# A minibinder against a DUF1795 domain-containing protein

A glutamate on one of the target's strands sits within reach of both a lysine and an arginine of the starting binder. The target is a DUF1795 domain-containing protein from Alphaproteobacteria, and the binder is a 79-residue helical minibinder that meets its strands and neighboring loops.

Target: MSLYQRPALVHPDFGGIECFGSYWQGTLVLNDFEKPFRLIVRAKQEGPSSEQATAMSTLVTSLASIRRAATAPMTELHRESELLPDPAGMSGDRIWSYLEPEQIEVSDARYYRNGNGSIAILLIFNSTQNMDFSPAIETTDGRFRQVLSGT

Starting binder: PSVKEIAKKQIEKSKKEVKAKLLAKKDSLSDEELREYGKELMLEHLKEFIAAVGSEQKKLISDFKFEIRKVIGPVVESN

In silico complex, binder last:
Amino acid sequence: MSLYQRPALVHPDFGGIECFGSYWQGTLVLNDFEKPFRLIVRAKQEGPSSEQATAMSTLVTSLASIRRAATAPMTELHRESELLPDPAGMSGDRIWSYLEPEQIEVSDARYYRNGNGSIAILLIFNSTQNMDFSPAIETTDGRFRQVLSGT
Amino acid sequence: PSVKEIAKKQIEKSKKEVKAKLLAKKDSLSDEELREYGKELMLEHLKEFIAAVGSEQKKLISDFKFEIRKVIGPVVESN
């Protein structure tokens, strides 16, 4: 343990998190995924904003719907990248068996160029078929937006 | 040197190089372009890291990605 203790708190939406100046670090388990994600919340020493908390809460409430919306584009992304082990047999939720939780990143209010204050939350996965490949689900204010090919 | 020592040295080297390259482009690229450049740098350095530690080192590879993402974010999102 270091001589200095970083600011820490237990947040209703982010769990136990510790401040590293311009971001907070922790771990979070989401119900539709078996393994924990490492967590980054881009926030200063004052802690996560209410907008970030609301976005995370909305994401958690909608998680099944988000995963459902992400399934086809996630599968197609793997197909386009030639990363499907069984292209002909790919159906339903099978793509998720090739992905492991890696990291959640919660943006601050400046992530989107128009400056509208919307919060991006990225659910980043590691591909079991190719360690160079880290696809992600992008959500905006806790709602599905798109699948990203890398992060 | 041990695999963990190799990983530690490679992580610190890549953090410095990625940060420097992003900062060099910060004024000439939009935020979105800078994020895309960061992804390219991540991939380049990740391939070098895997070659150094071995593809079986899942935890070390995950640690590498986590550490590099921590460098890329602040550079792209700083004022």

Every structure and outcome here comes from computation, and nothing has been measured in the lab.

That glutamate is target E102, and its partners are K65 and R69 on binder helix 3. Binder helix 2 lies against target Y111, D132, G150 and T151. Each design makes one substitution in the incumbent, the best binder so far, and is compared with it.

## Helix 2 and the target's loops

Y37F appears to have no effect on predicted binding. The substitution removes a hydroxyl from helix 2, and neither ring makes a lasting contact with the target. The starting binder remains the incumbent.

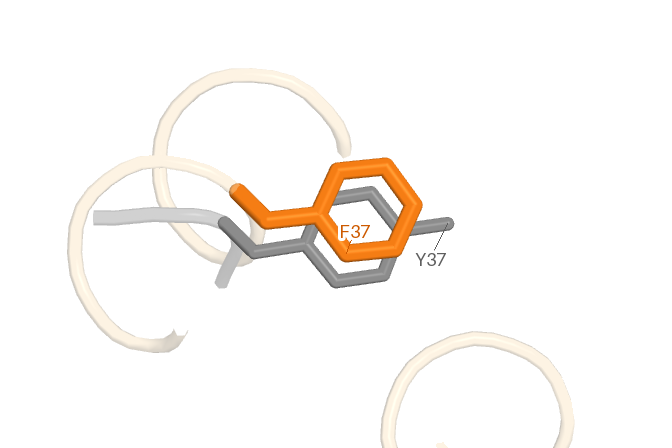
Y37F, with the old side chain gray and the new one orange; target residues, blue in the close-ups, are too distant to be drawn here. In every panel, a dashed line is a polar contact in that particular model; the text counts only contacts that most of the models share.

Judged against the incumbent, K39E confers greatly diminished binding in the prediction. K39, on helix 2, hydrogen-bonds to the backbone of target G150 and rests against G150 and T151. With glutamate, the binder cannot be placed reliably, plausibly because a carboxylate reverses the charge and cannot donate that hydrogen bond. K39 stays.

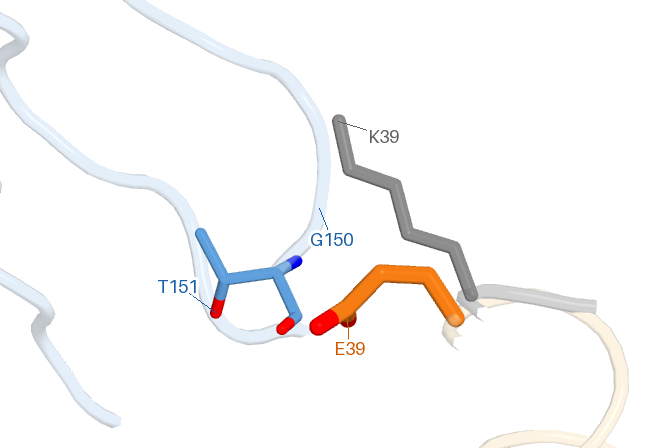
K39E overlaid on the earlier pose, with target G150 and T151.

For predicted binding, I50K is beneficial. The isoleucine on helix 2 only grazes target M131 and D132, whereas lysine forms a salt bridge with D132. Binder K47 gives up its contact with D132, and binder S62 gains a hydrogen bond to target R38. Pairing an acidic loop residue with a positive charge likely explains the gain, and this design becomes the incumbent.

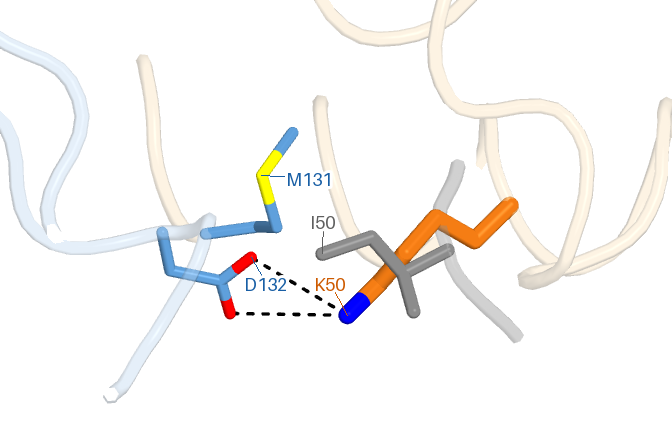
I50K with target M131 and D132.

## The strands around target E102 and the loop at Y111

The computed effect of K65I on binding is strongly negative. Binder K65 forms a salt bridge with target E102 and hydrogen-bonds to S134 and the backbone of M131. A short, nonpolar isoleucine can supply none of these, which probably explains why no dependable complex emerges. The lysine is kept.

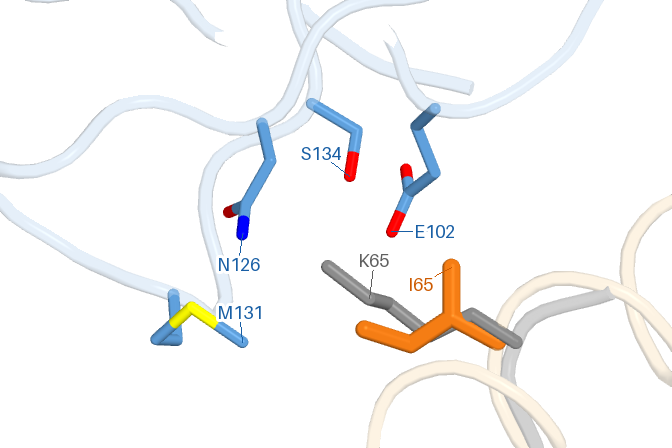
K65I overlaid on the earlier pose, with target E102, N126, M131 and S134.

The R35K variant is expected to bind about equally well. On helix 2, R35 hydrogen-bonds to target Y111 and lies against it, while lysine scarcely reaches it. Elsewhere, binder S62 gains a hydrogen bond to target E102, and binder E77 is no longer near the like charge of target D108. These changes may offset the loss, and the incumbent stands.

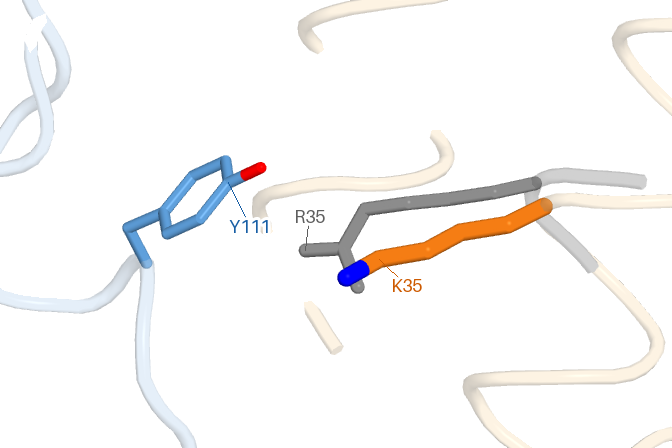
R35K with target Y111.

R69H appears to impair modelled binding severely. Binder R69 forms a salt bridge with target E102, hydrogen-bonds to Q103, S134 and the backbone of T151, and leans on I124. Its own backbone also bonds to target R42. Histidine, shorter and mostly uncharged, probably cannot span this network, and the variant has no convincing position on the target.

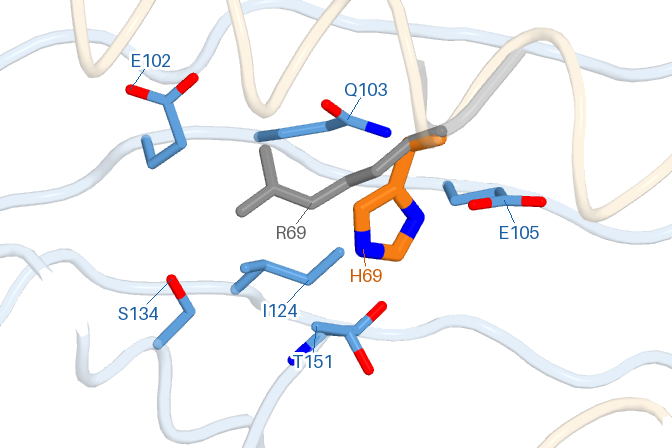
R69H with target E102, Q103, I124, S134 and T151.

Against the same incumbent, R69K confers far weaker predicted binding. Lysine keeps the positive charge, yet the binder's placement again becomes uncertain. Charge alone seems insufficient here: arginine's flat guanidinium group can donate hydrogen bonds to partners spread more widely than a single amine can reach.

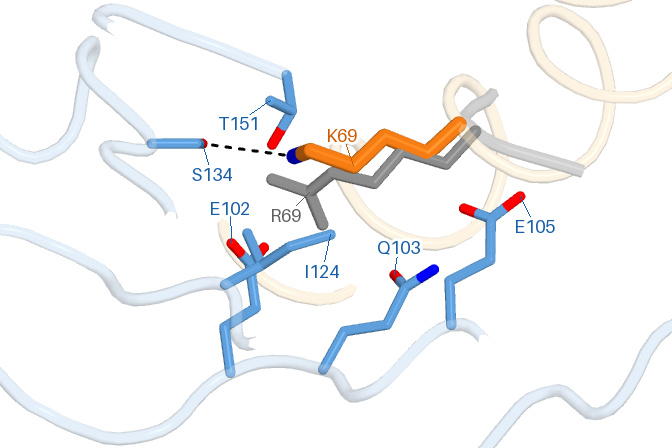
R69K with target E102, Q103, I124, S134 and T151.

For computed binding, K70F is highly detrimental. K70, on helix 3, hydrogen-bonds to target Y23 and Q25 and lies along Y23 and I40. Phenylalanine touches Y23 and R42 but has no polar tip. The hydrogen bonds from binder S62 to target R38 and from binder R69 to target Q103 also disappear. These losses apparently outweigh a new contact between binder M42 and target T151, and K70 stays.

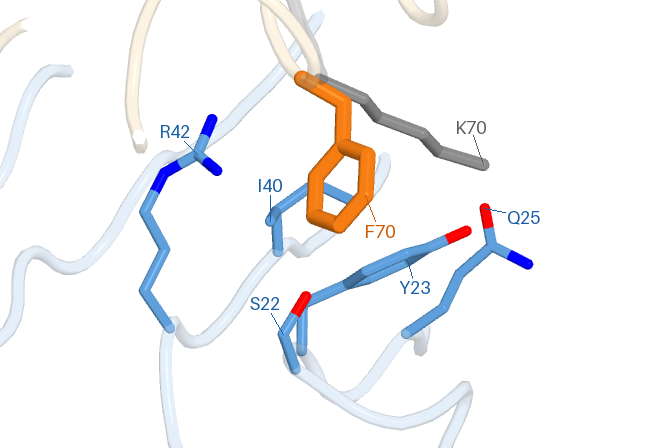
K70F with target Y23, Q25, I40 and R42.

The predicted effect of R35M on binding is negative. Methionine is long and flexible but uncharged, and it holds neither target Y111 nor any other target residue. Binder S62 again gains a bond to target E102. Since lysine is tolerated with little contact, the positive charge may be what matters in this pose. R35 is retained.

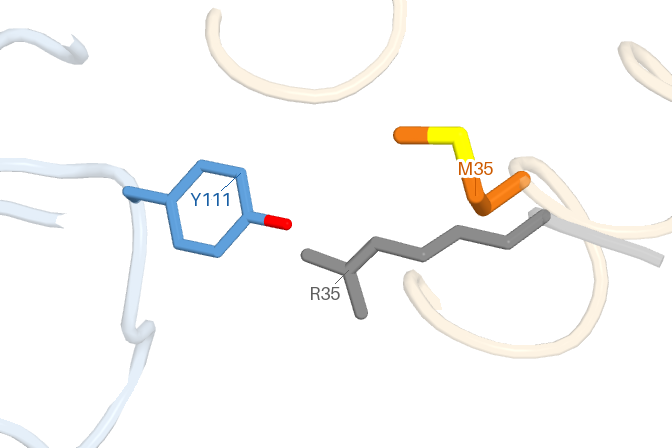
R35M with target Y111.

The R69S variant is predicted to bind much worse. Serine can form hydrogen bonds, but it is presumably far too short to link target E102, Q103 and S134 as arginine does. No trustworthy arrangement of the two chains results.

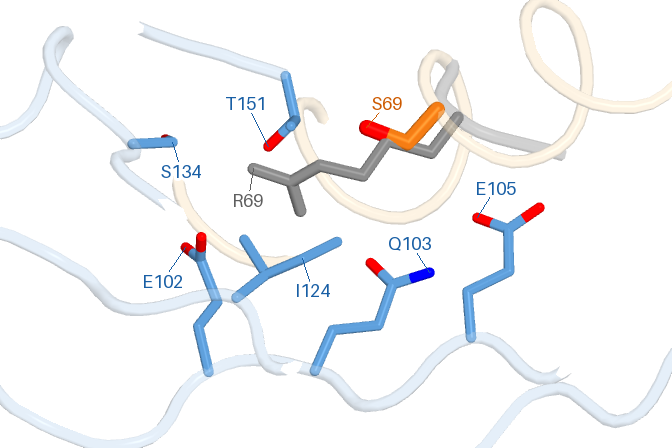
R69S overlaid on the earlier pose, with target E102, Q103 and S134.

R69Q appears to impair computed binding sharply, again leaving the binder without a clear position. Glutamine offers more reach than serine, but it has no charge to pair with target E102. Together, the replacements suggest that this site needs length, charge and a broad hydrogen-bonding group at once. R69 stays.

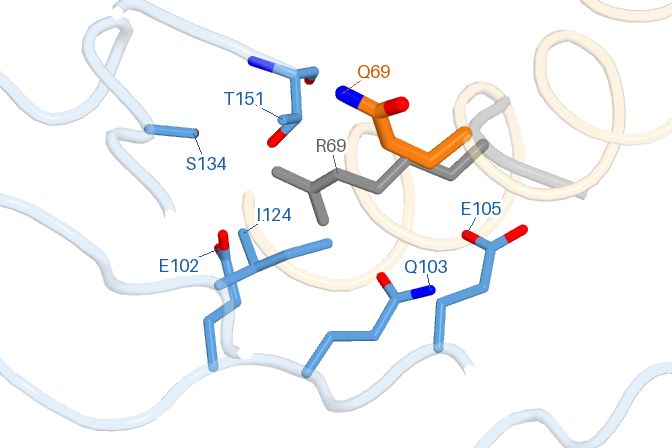
R69Q overlaid on the earlier pose, with target E102, Q103 and S134.

Judged against the incumbent, S62Y confers much poorer modelled binding. The small serine on helix 3 hydrogen-bonds to target R38, while the tyrosine variant cannot be seated with confidence. Both carry a hydroxyl, so the ring's bulk is the likely problem, and serine is kept.

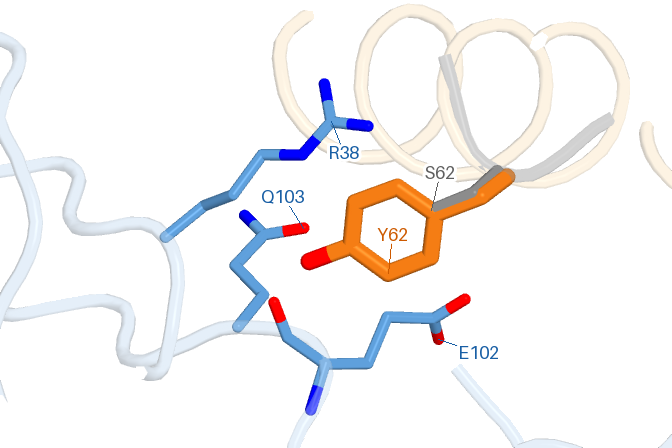
S62Y overlaid on the earlier pose, with target R38, E102 and Q103.

For predicted binding, R35Y is strongly detrimental. Arginine's contact with target Y111 gives way to a complex too uncertain to interpret. Tyrosine lacks the charge, as methionine does, and its rigid ring may also be harder to accommodate. The incumbent is unchanged.

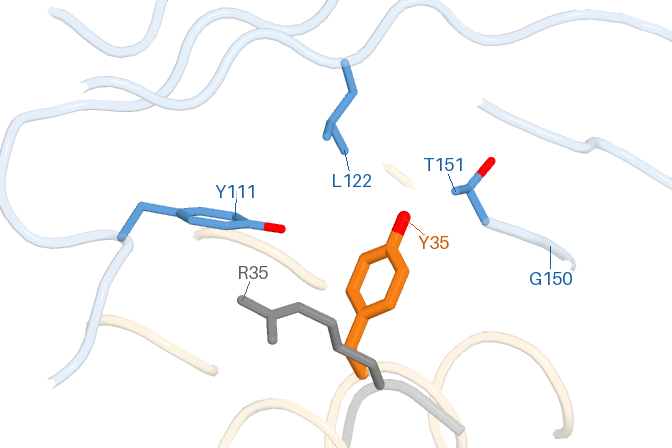
R35Y overlaid on the earlier pose, with target Y111, L122, G150 and T151.

The effect of F66Y on modelled binding is negative. On helix 3, either ring nestles against target Q25, R38, I40 and Q103. Tyrosine adds a hydrogen bond to the backbone of target L39, while binder R35 loses its bond to target Y111. Burying a hydroxyl may cost more than the new bond returns, and F66 stays.

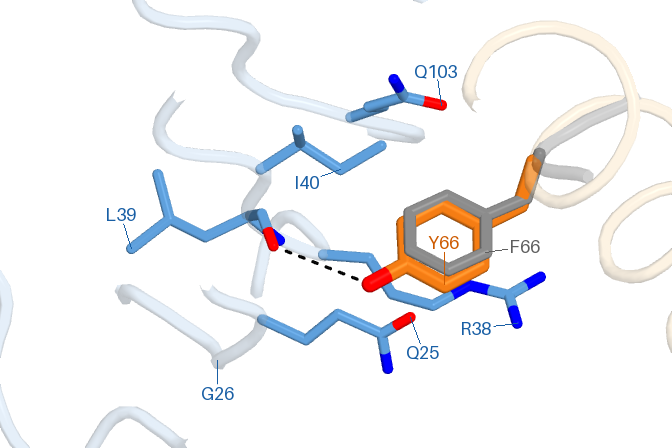
F66Y with target Q25, R38, L39, I40 and Q103.

## The N-terminal half of helix 2

The Y37F variant, now made in the I50K background, is predicted to bind better. Neither ring holds a contact with the target, and the only new feature is binder K58 approaching the like charge of target K35. The contacts do not explain the gain, or why the same substitution is neutral in the starting binder. I50K+Y37F becomes the incumbent.

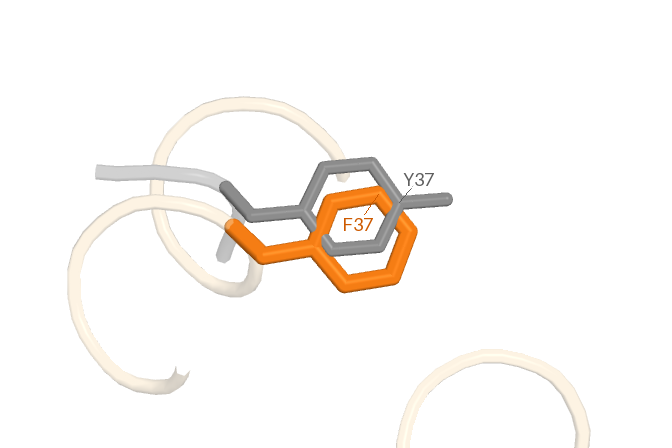
Y37F, with no target residue near enough to draw.

G38K appears to improve predicted binding. Neither residue contacts the target consistently, but the binder shifts. Its M42, L43 and K65 settle against target T151, while its R35 lets go of target Y111 and its K39 loses a hydrogen bond to target S149. Lysine favors a helix more than glycine does, so the benefit may be indirect, through a steadier helix 2. G38K is carried forward.

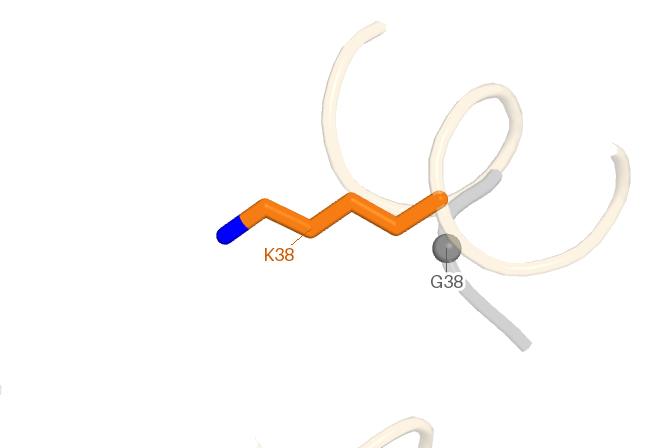
G38K, with no target residue near enough to draw.

Judged against this incumbent, D31W confers diminished computed binding. Binder D31 forms a salt bridge with target R113, whereas tryptophan lies against target Y111 and Y112, and the binder moves again. Binder R35 gains a salt bridge with target E138 and a contact with L148, and binder K39 regains its bond to target S149. However, binder M42 and L43 leave target T151, and binder S62 loses its bond to target E102. The new contacts seem not to repay these losses, and D31 stays.

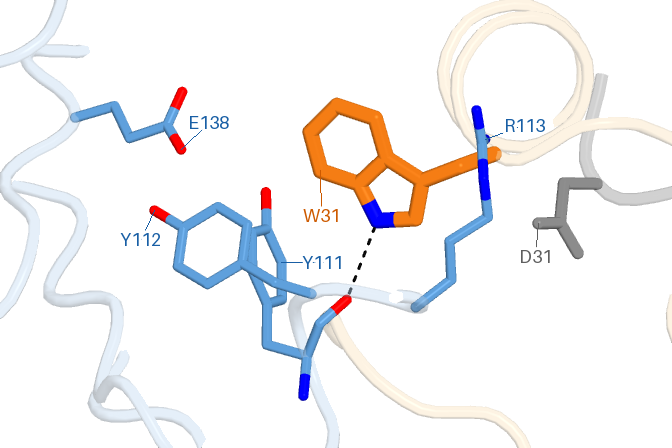
D31W with target Y111, Y112, R113 and E138.

## The whole interface

The best design overall is Y37F+G38K+I50K. It is predicted to bind far better than the starting binder, and its interface is modelled with confidence.

Final binder: PSVKEIAKKQIEKSKKEVKAKLLAKKDSLSDEELREFKKELMLEHLKEFKAAVGSEQKKLISDFKFEIRKVIGPVVESN

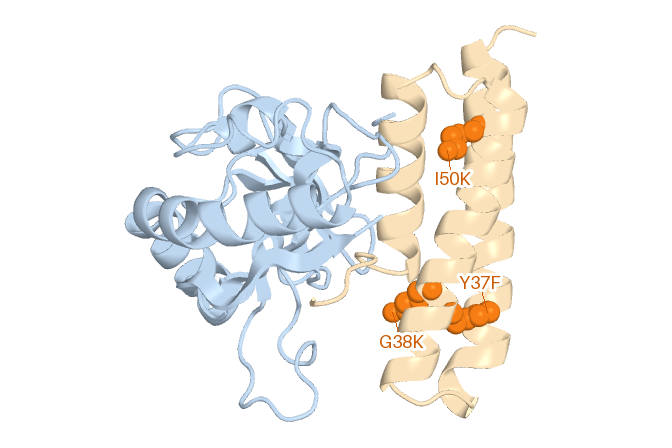
The final complex, with the target pale blue, the binder pale orange and the side chains from Y37F+G38K+I50K as orange spheres.

The predictions favor an interface carried by binder helix 3. Position 69 calls for arginine, which ties together target E102, Q103, S134 and T151. Lysine suits position 65, by target M131 and S134, and position 70, by target Y23 and Q25. Phenylalanine is preferred at 66, against target R38 and I40, and a small serine at 62. Binder residues 74 to 77 add packing against target L122 and L148 and backbone hydrogen bonds to S149 and T151, though no substitution tests them.

On binder helix 2, the predictions favor complementary charges: lysine at 50 for target D132 and aspartate at 31 for target R113. Binder F37 and K38 help without steady contacts of their own. Positive side chains are also preferred at binder positions 35 and 39, although that evidence predates the shift in pose, and neither holds a steady contact in the final complex.

The predictions argue against replacing binder R69, even with lysine, and against hydrophobic replacements for K65 or K70. They also disfavor an acid at binder position 39, a hydroxyl on the ring at 66, and bulky aromatics at 31, 35 or 62.